The target is the polymerase/histidinol phosphatase N-terminal domain-containing protein from Dethiosulfovibrio, and the binder is a nanobody, numbered sequentially along the chain shown.

Target sequence: MIIDTHLHTMEGSDDSHLPLERAVARAKELGMDGLCITDHDTLKLAPMAQELTDRYGFLILVGVEILTYQGDLLVYGVDSIPSHKMHAPELARLVREMGGVSAAAHPFRDNGRGMGDVMRLCPFMDGAEIFNGSTKPHHNRQAVDMAEELSLATLGGSDSHWEDRLGLFATRFDGPIRSMGDLVQAIRDRATSPVTYDSKSGLWVSPEIPSREIPMREAIA
Starting binder sequence: QVQLQESGGGLVQPGGSLRLSCAASGSIFGIVVLGWYRQDPGKGRELVALISTRLTILYAGSVKGRFTISRDNAKNTVYLEMSSLKPEDTAVYYCNAETRRTTRDDADFWGQGTQVTVSS

Co-folded model of the target and the binder:
């Protein structure tokens, strides 16, 4: 199943220009199987997830993107958000204790919100978003390398604040996802992989792994 | 089973220095993060500093620039060099070890704590 695990809605995020209805319409056009909303520091849509799923005839799950002192953490499967800003290692532990899962959002993005090497300090964190639609390719490569080092579940997310970003990346789940509980379990089991929409074939495919930038002294031999 | 033994606490005047040590023993091969937390009476534990096996370091904002965390992998020991101590640093300091999350056994381990008191 193909689900975008990182997007922002106009309903929940002040910086989003993407109404949920438009996100759903676009996701259906792209052949996605669901959306997992991750609005900034809010779970306000979570009580409506089943109603929205029924209304659109399309799986709507609700997680959250929480700002920590070290950067953004994607959080799935919790009922509440801390009342104060936390350090990323502490938040990842709390999420685990609450029965949820967490993943580093765009961990090497150069906007001050990627936690970077702090991922090594988060043994209770379950995953990493190794392909993020707002992250430069070589920074996504750093996330690929770190997730491999730490044996993390790997996610893809569009980070959409506008409709045209849907399709850049999403997460493929190996089994059926019908609830937040299923998504949480799949991440714990590492039953995930990032995917991208290939407009030429009309299919979701594995993204090409970006090269590391390497200084070239000569062109070829 | 991991056992953690702290030492080096004590009474010091403002502006003084202390060095805390924490030796890890037992099933230590799975430890990936060592660190220090502190606790005031009636409050929860506060993160002070963390260090990974790859020497990635994090400090709480209140201690950054004054405290230095390090580890000696050969001795399985983590240190906290505390300088420019303030009365606000008065607390019980706890060593913490966190193990690799490759099994269902999510394990973190705590020492018994060592008292640090900063008073004039």
């Amino acid at each position: 199943m193909i689900i975008d695990t990182h997007l922002h809605t106009m309903e929940g995020s002040d910086d989003s220009h993407l109404p949920l209805e438009r996100a759903v319409a676009r996701a259906k056009e792209l052949g996605m199987d669901g959306l997992c909303i991750t609005d900034h520091d809010t779970l306000k849509l979570a009580p409506m997830a089943q109603e929205l799923t029924d209304r659109y005839g399309f799986l709507i799950l609700v997680g959250v993107e929480i700002l920590t002192y070290q950067g953004d953490l994607l959080v799935y499967g919790v009922d509440s958000i801390p009342s104060h800003k936390m350090h990323a290692p502490e938040l990842a532990r709390l999420v685990r204790e609450m029965g949820g899962v967490s993943a580093a959002a765009h961990p090497f993005r150069d906007n001050g919100r990627g936690m970077g090497d702090v991922m090594r300090l988060c043994p209770f964190m379950d995953g990493a978003e190794i392909f993020n639609g707002s992250t430069k390719p070589h920074h996504n490569r750093q996330a690929v390398d770190m997730a491999e080092e730490l044996s993390l579940a790997t996610l893809g997310g569009s980070d959409s604040h506008w409709e045209d970003r849907l399709g850049l990346f999403a997460t493929r789940f190996d089994g059926p996802i019908r609830s937040m509980g299923d998504l949480v379990q799949a991440i714990r089991d590492r039953a995930t992989s990032p995917v991208t929409y290939d407009s030429k074939s009309g299919l979701w495919v594995s993204p090409e792994i970006p090269s590391r930038e390497i200084p070239m002294r000569e062109a070829i031999a | 089973q991991v056992q953690l033994q702290e030492s080096g606490g004590g009474l010091v005047q403002p502006g003084g220095s202390l060095r805390l040590s924490c030796a890890a023993s037992g099933s230590i091969f799975g430890i990936v993060v060592l660190g220090w937390y502190r606790q005031d009476p009636g409050k929860g534990r506060e993160l002070v500093a963390l260090i990974s096996t790859r020497l990635t370091i994090l400090y709480a904002g209140s201690v950054k620039g004054r405290f230095t965390i390090s580890r000696d992998n050969a001795k399985n020991t983590v240190y906290l060099e505390m300088s420019s101590l303030k009365p606000e640093d008065t607390a019980v300091y706890y060593c913490n070890a966190e193990t690799r999350r490759t099994t269902r056994d999510d394990a973190d381990f705590w020492g018994q704590g060592t008292q640090v008191t900063v008073s004039s």

All structures and outcomes here are computed, not measured: each effect is judged by comparing how favorably a structure prediction model rates the interface before and after a change.

The starting design serves as the first reference. The first candidate carries two mutations, Val33 to Ile in CDR1 and Thr56 to Asn in CDR2. In the reference, Val33 rests against target Leu121 and Pro123, while Thr56 lies against target Asp117 and Leu121 and hydrogen-bonds to target Arg120. Predicted affinity decreases sharply, and the starting design remains the reference. The model no longer places the binder with confidence, so no new contacts can be read. One possible factor is that asparagine lacks the methyl group threonine can set against Leu121, but the two mutations are not separated.

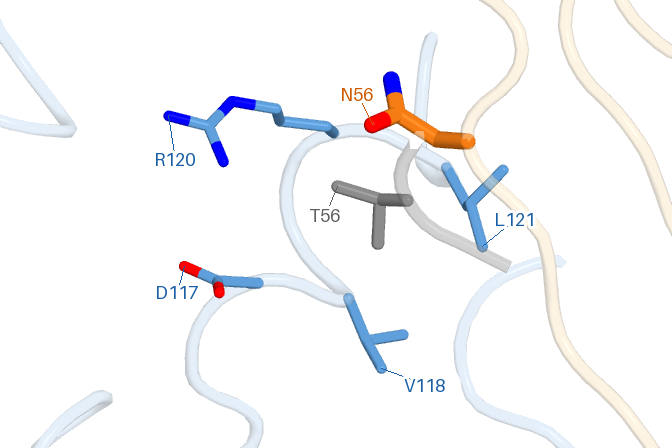
Thr56 to Asn on the binder, with the old side chain in gray, the new one in orange and target residues Asp117, Val118, Arg120 and Leu121 in blue. Only one of the repeated predictions is pictured each time, with dashes for its possible hydrogen bonds; a bond that most other predictions lack is treated as absent in the text.

The next candidate changes three CDR2 residues: Ser52 to Thr, Leu58 to Phe and Tyr59 to Val. Ser52 sits against target Arg120, Leu58 covers target Gln70, Pro89 and Leu121, and Tyr59 only grazes target His87. With all three in place, predicted affinity decreases by a large margin, and the reference stands. The binding pose becomes uncertain, leaving no contacts to compare. Phenylalanine is bulkier than leucine and may fit poorly at position 58, though the trio cannot be untangled.

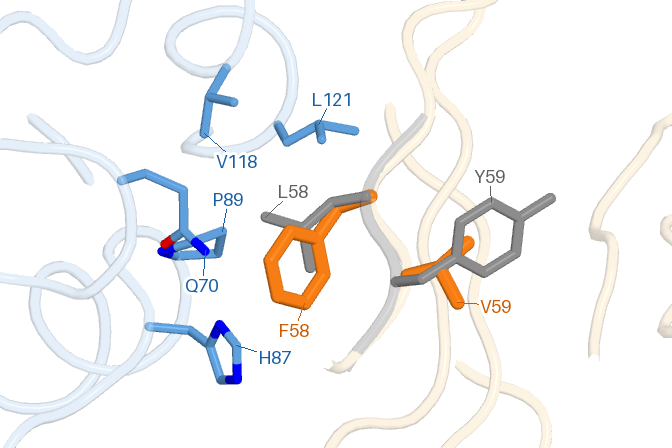
Leu58 to Phe and Tyr59 to Val, laid onto the earlier design's pose, near target residues Gln70, His87, Pro89, Val118 and Leu121.

A single CDR3 mutation follows: Asp108 to Ala. In the reference, Asp108 forms a salt bridge with target Arg93, which the shorter, uncharged alanine cannot make. Predicted affinity increases by a large margin, and this candidate becomes the reference. Ala108 now lies against target Phe124, and the binder's Tyr37 gains contact with target Glu90. A likely reading is that a nonpolar side chain suits the neighborhood of Phe124 better than a charged one, enough to outweigh the lost salt bridge.

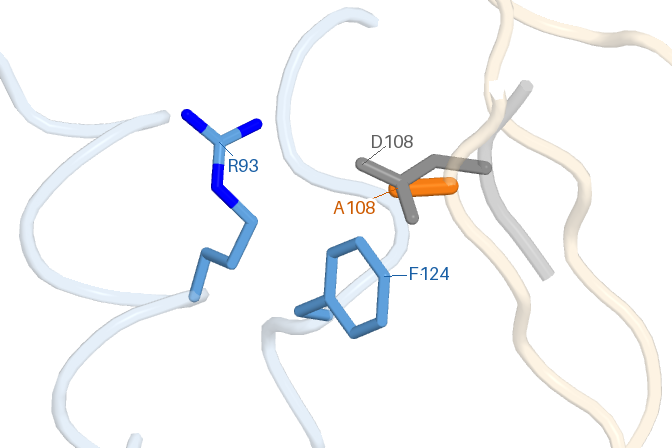
Asp108 to Ala, shown with target residues Arg93 and Phe124.

On this new reference, one candidate combines Leu58 to Asn in CDR2 with Ala107 to Tyr in CDR3. Leu58 currently packs against target Gln70 and Leu121; Ala107 makes only slight contact with target Phe124. The pair makes predicted affinity decrease sharply, so neither mutation is kept. Asn58 hydrogen-bonds to Gln70 and still touches it, but contact with Leu121 is gone, while Tyr107 reaches Phe124 no better than alanine did. Swapping a nonpolar side chain for a polar one probably costs more at Leu121 than the new hydrogen bond returns.

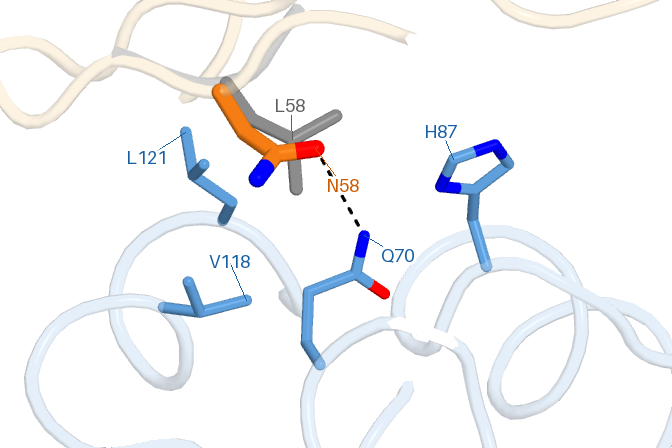
Leu58 to Asn beside target residues Gln70, His87, Val118 and Leu121.

Three CDR2 mutations come together in the next candidate: Leu50 to Lys, Ser52 to Lys and Arg54 to Val. Leu50 packs on target Pro89 and Leu121, and Ser52 on target Arg120. Arg54 also touches Arg120, despite their like charges, and forms a salt bridge with target Glu149. Predicted affinity decreases by a large margin; the reference is unchanged. No reliable placement emerges. Charge is a plausible cause, since the lysines bring positive charge to a nonpolar patch and to Arg120, while valine cannot pair with Glu149.

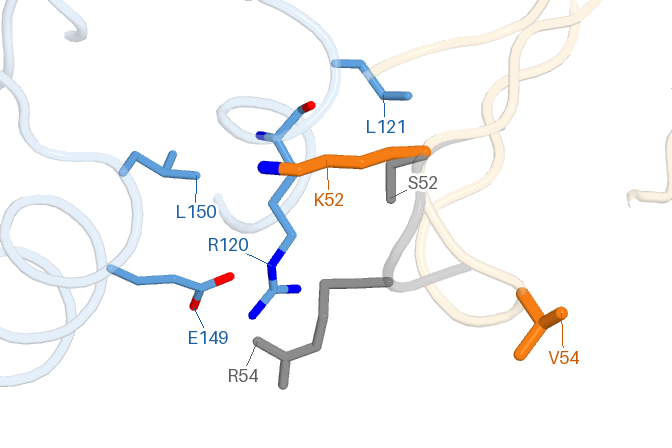
Ser52 to Lys and Arg54 to Val, laid onto the earlier design's pose, near target residues Arg120, Leu121, Glu149 and Leu150.

Position 108 is revisited with Ala108 to Pro alone. The alanine it replaces lies against target Phe124. Predicted affinity decreases, and alanine stays in the reference. Pro108 packs on target Arg93 instead of Phe124, and the binder's Arg101 gains a salt bridge with target Asp126. That extra salt bridge evidently does not compensate; losing the nonpolar contact with Phe124 may be part of the cost.

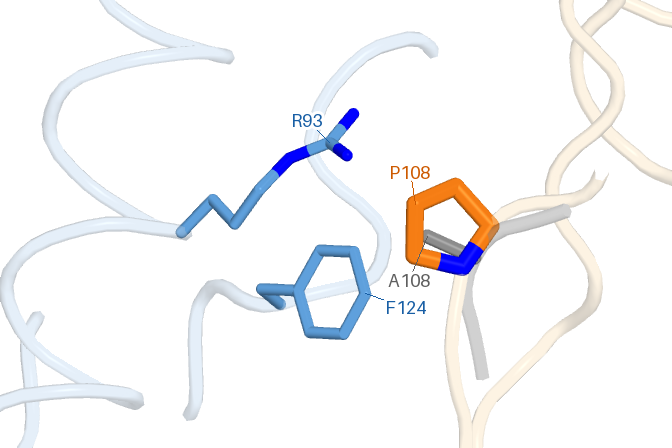
Ala108 to Pro, with target residues Arg93 and Phe124.

Another candidate joins Leu50 to Ile and Ser52 to Ile in CDR2 with Thr99 to Gly in CDR3. Leu50 covers target Pro89 and Leu121, Ser52 meets target Arg120, and Thr99 makes only marginal contact with target Pro123. The combination sees predicted affinity decrease sharply, and the reference holds. The model offers no trustworthy pose. Isoleucine at position 52 sets a nonpolar side chain against charged Arg120, which may contribute, but the three effects remain mixed.

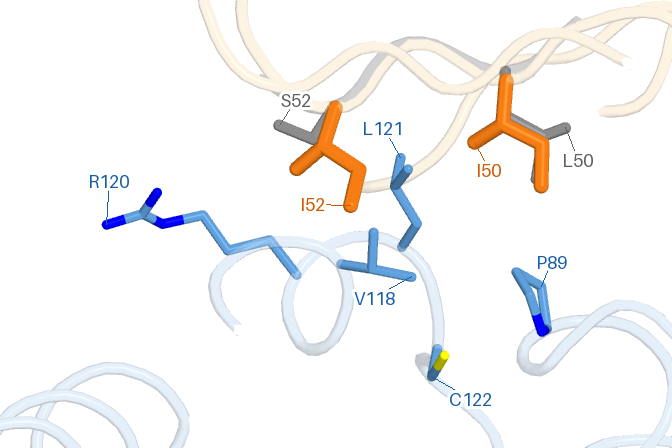
Leu50 to Ile and Ser52 to Ile, laid onto the earlier design's pose, near target residues Pro89, Val118, Arg120, Leu121 and Cys122.

Thr56 to Ser in CDR2 is next, alongside Arg100 to Trp and Ala108 to Leu in CDR3. Thr56 touches target Asp117, Arg120 and Leu121 and hydrogen-bonds to Arg120; Arg100 packs on target Pro123, and Ala108 on target Phe124. Predicted affinity decreases, though less severely than in the candidate before, and the reference stays. Ser56 hydrogen-bonds to Asp117 and Arg120 but loses Leu121, which the binder's Ser52 now touches. Trp100 leaves Pro123 for a faint contact with target Leu150, and Leu108 moves to target Arg93. Contacts from Tyr37 to Glu90 and from Glu98 to Phe124 also vanish. Lost nonpolar contact is a reasonable explanation for the group, not for any one member.

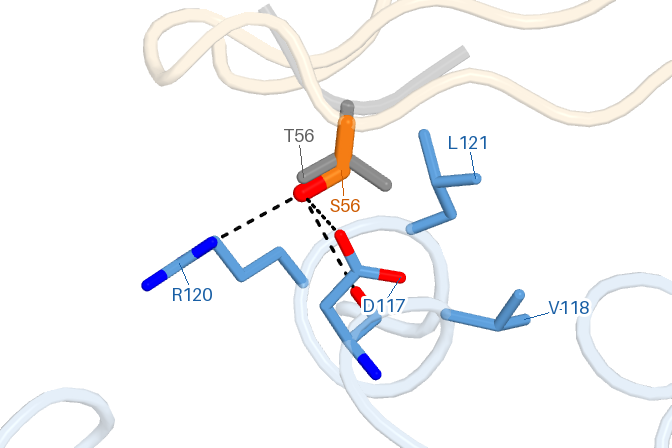
Thr56 to Ser, with target residues Asp117, Val118, Arg120 and Leu121.

The serine at position 56 returns with different partners: Thr56 to Ser, Leu58 to Phe and Thr99 to Ala. The reference residues touch Asp117, Arg120 and Leu121 from position 56, Gln70 and Leu121 from position 58, and Pro123 only lightly from position 99, all on the target. Here predicted affinity decreases by a large margin, with no change of reference. The pose is again too uncertain to interpret. Phenylalanine's extra bulk at position 58 is one suspect, but the contacts cannot settle it.

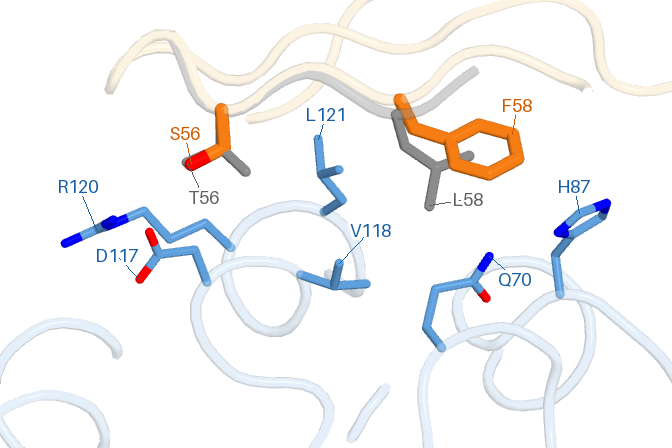
Thr56 to Ser and Leu58 to Phe, near target residues Gln70, His87, Asp117, Val118, Arg120 and Leu121.

Attention moves to three CDR3 mutations: Arg100 to Lys, Thr103 to Pro and Arg104 to Lys. Arg100 packs on target Pro123, Thr103 just reaches target Arg96, and Arg104 has no steady target contact. Predicted affinity increases, and all three mutations enter the reference. Lys100 keeps Pro123 and hydrogen-bonds to its backbone, despite lying near like-charged target Arg190. The backbone of Pro103 hydrogen-bonds to Arg190. Lys104 packs on target Arg188 and forms a salt bridge with target Asp189. These added polar contacts plausibly explain the gain, without showing which mutation matters most.

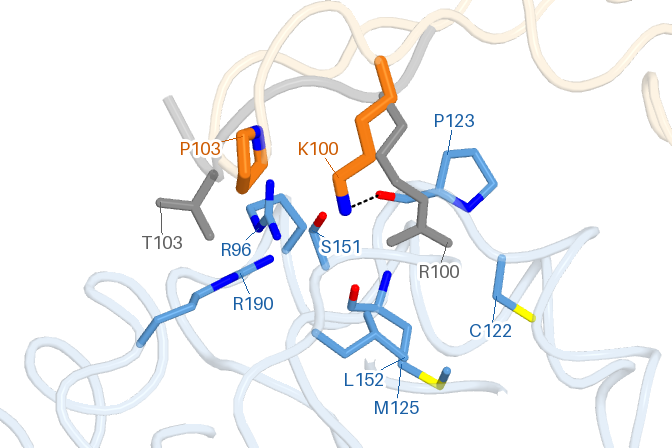
Arg100 to Lys and Thr103 to Pro, with target residues Arg96, Cys122, Pro123, Met125, Ser151, Leu152 and Arg190.

Leu50 to Val is tested alone in CDR2. Leu50 lies across target Pro89 and Leu121. Predicted affinity decreases, so leucine remains in the reference. Val50 still packs on Leu121 but no longer on Pro89, consistent with its shorter side chain. Farther away, Lys100 loses its hydrogen bond to the Pro123 backbone, the backbone of Pro103 loses Arg190, and Lys104 loses its packing on Arg188.

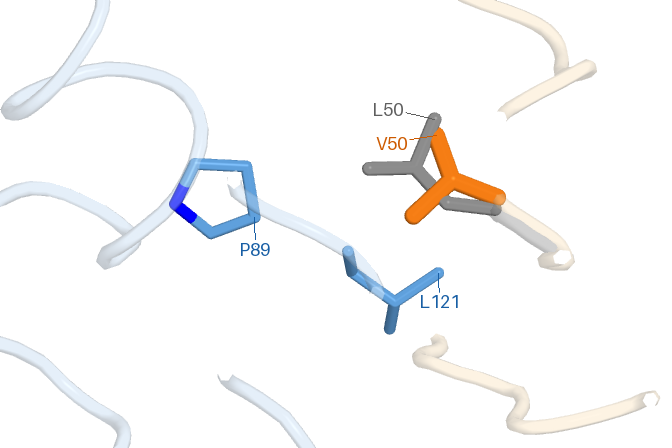
Leu50 to Val, beside target residues Pro89 and Leu121.

Its neighbor gets a similarly small change, Ile51 to Val. Ile51 has only a slight contact with target Leu121. Predicted affinity is essentially unchanged, and the reference keeps isoleucine. Val51 makes the same slight contact, as might be expected from two similar nonpolar side chains at the edge of the interface.

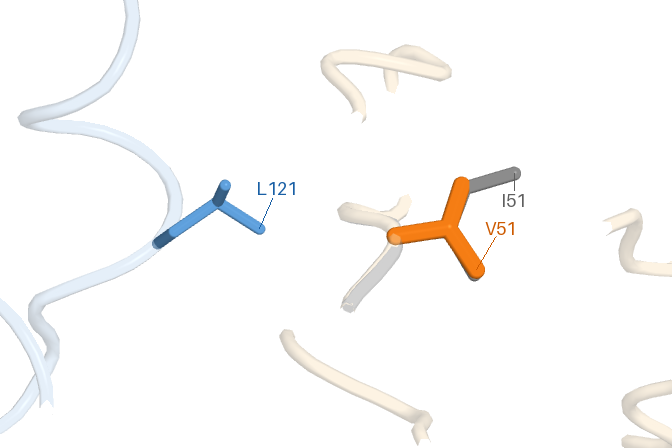
Ile51 to Val, with target residue Leu121.

In CDR3, Asp106 to Val is paired with Ala108 to Ile. Asp106 forms a salt bridge with target Arg96 and touches target Phe124, which Ala108 also contacts. Predicted affinity increases, and both mutations join the reference. Val106 packs on Arg96 and Phe124, while Ile108 spans target Arg93 and Phe124. Lys100 exchanges its hydrogen bond to the Pro123 backbone for one to the Leu150 backbone; the backbone of Lys104 gains a hydrogen bond to Arg96, and that of Pro103 loses Arg190. Broader nonpolar contact around Phe124 probably helps, though the pair shares the credit.

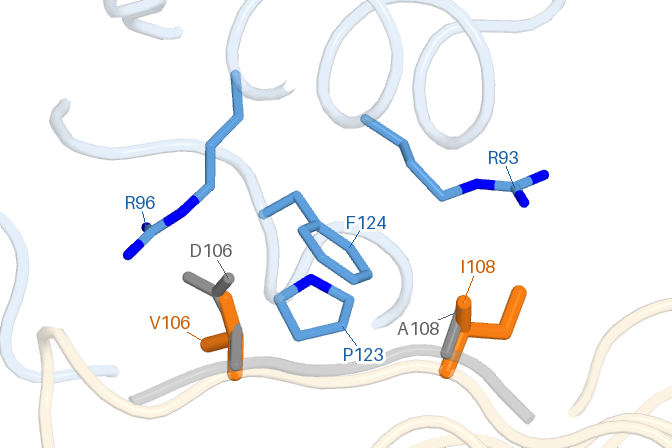
Asp106 to Val and Ala108 to Ile, with target residues Arg93, Arg96, Pro123 and Phe124.

Against this reference, a candidate combines Val33 to Tyr in CDR1 with Thr56 to Val in CDR2. Val33 packs on target Leu121 and Pro123; Thr56 contacts Asp117 and Leu121 and hydrogen-bonds to Arg120. Predicted affinity decreases, and neither mutation is adopted. Tyr33 keeps both of its predecessor's contacts, and Val56 touches Asp117, Arg120 and Leu121 but cannot replace the side-chain hydrogen bond. Ser52 shifts from Arg120 to Leu121, and Ile108 loses Phe124. The missing hydrogen bond may matter, but tyrosine's added bulk is not ruled out.

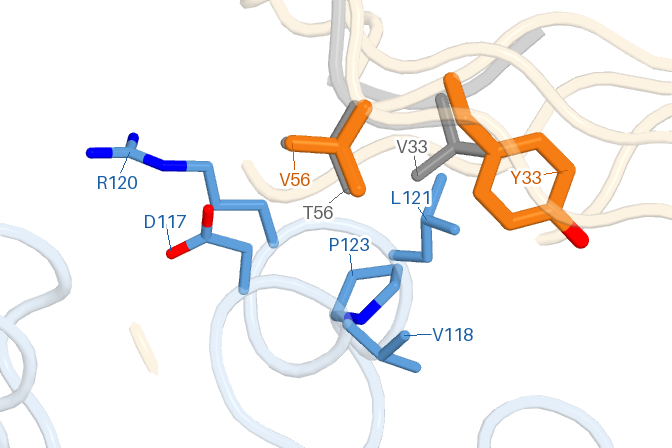
Val33 to Tyr and Thr56 to Val, near target residues Asp117, Val118, Arg120, Leu121 and Pro123.

Ser52 to Arg and Leu58 to Asn in CDR2 are then combined with Ile108 to Met in CDR3. Ser52 rests on target Arg120, Leu58 on Gln70, Pro89 and Leu121, and Ile108 on Arg93 and Phe124. Predicted affinity decreases sharply, leaving the reference intact. The model cannot settle on a pose. Placing arginine opposite Arg120 risks charge repulsion, one possible cause among three simultaneous mutations.

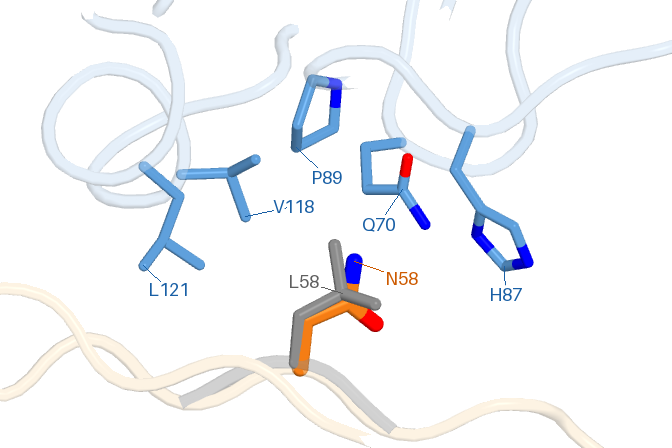
Leu58 to Asn, laid onto the earlier design's pose, near target residues Gln70, His87, Pro89, Val118 and Leu121.

The best design overall is the current reference, which carries Lys100, Pro103, Lys104, Val106 and Ile108. Its predicted affinity is far higher than that of the starting design.

Best binder sequence: QVQLQESGGGLVQPGGSLRLSCAASGSIFGIVVLGWYRQDPGKGRELVALISTRLTILYAGSVKGRFTISRDNAKNTVYLEMSSLKPEDTAVYYCNAETKRTPKDVAIFWGQGTQVTVSS

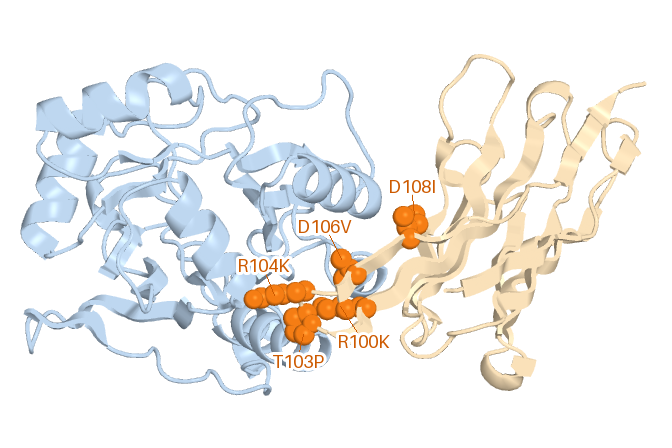
The whole complex, with the target in pale blue, the binder in pale orange and the side chains that differ from the start as orange spheres.

The predictions favor a binder that covers the target's nonpolar surface and places its polar groups selectively. In CDR2, Leu50 and Leu58 cover Pro89 and Leu121. Shortening Leu50 to valine is unfavorable by itself; phenylalanine or asparagine at position 58 fares badly in every combination tried. Thr56 offers both nonpolar contact and a hydrogen bond to Arg120, and no tested replacement improves on it, although each came with other mutations. Position 52 favors small, uncharged serine beside Arg120, with the same caution. Arg54 is worth keeping for its salt bridge with Glu149.

In CDR1, Val33 suits Leu121 and Pro123. In CDR3, position 108 favors a nonpolar side chain that keeps contact with Phe124: alanine improves on aspartate, and isoleucine does well together with Val106, but proline does not. Lysines at positions 100 and 104 can reach the Leu150 backbone and Asp189, respectively, though their gain arrived jointly with Pro103. What to avoid is a charge facing the nonpolar patch, extra positive charge beside Arg120, and the assumption that every salt bridge is worth its place.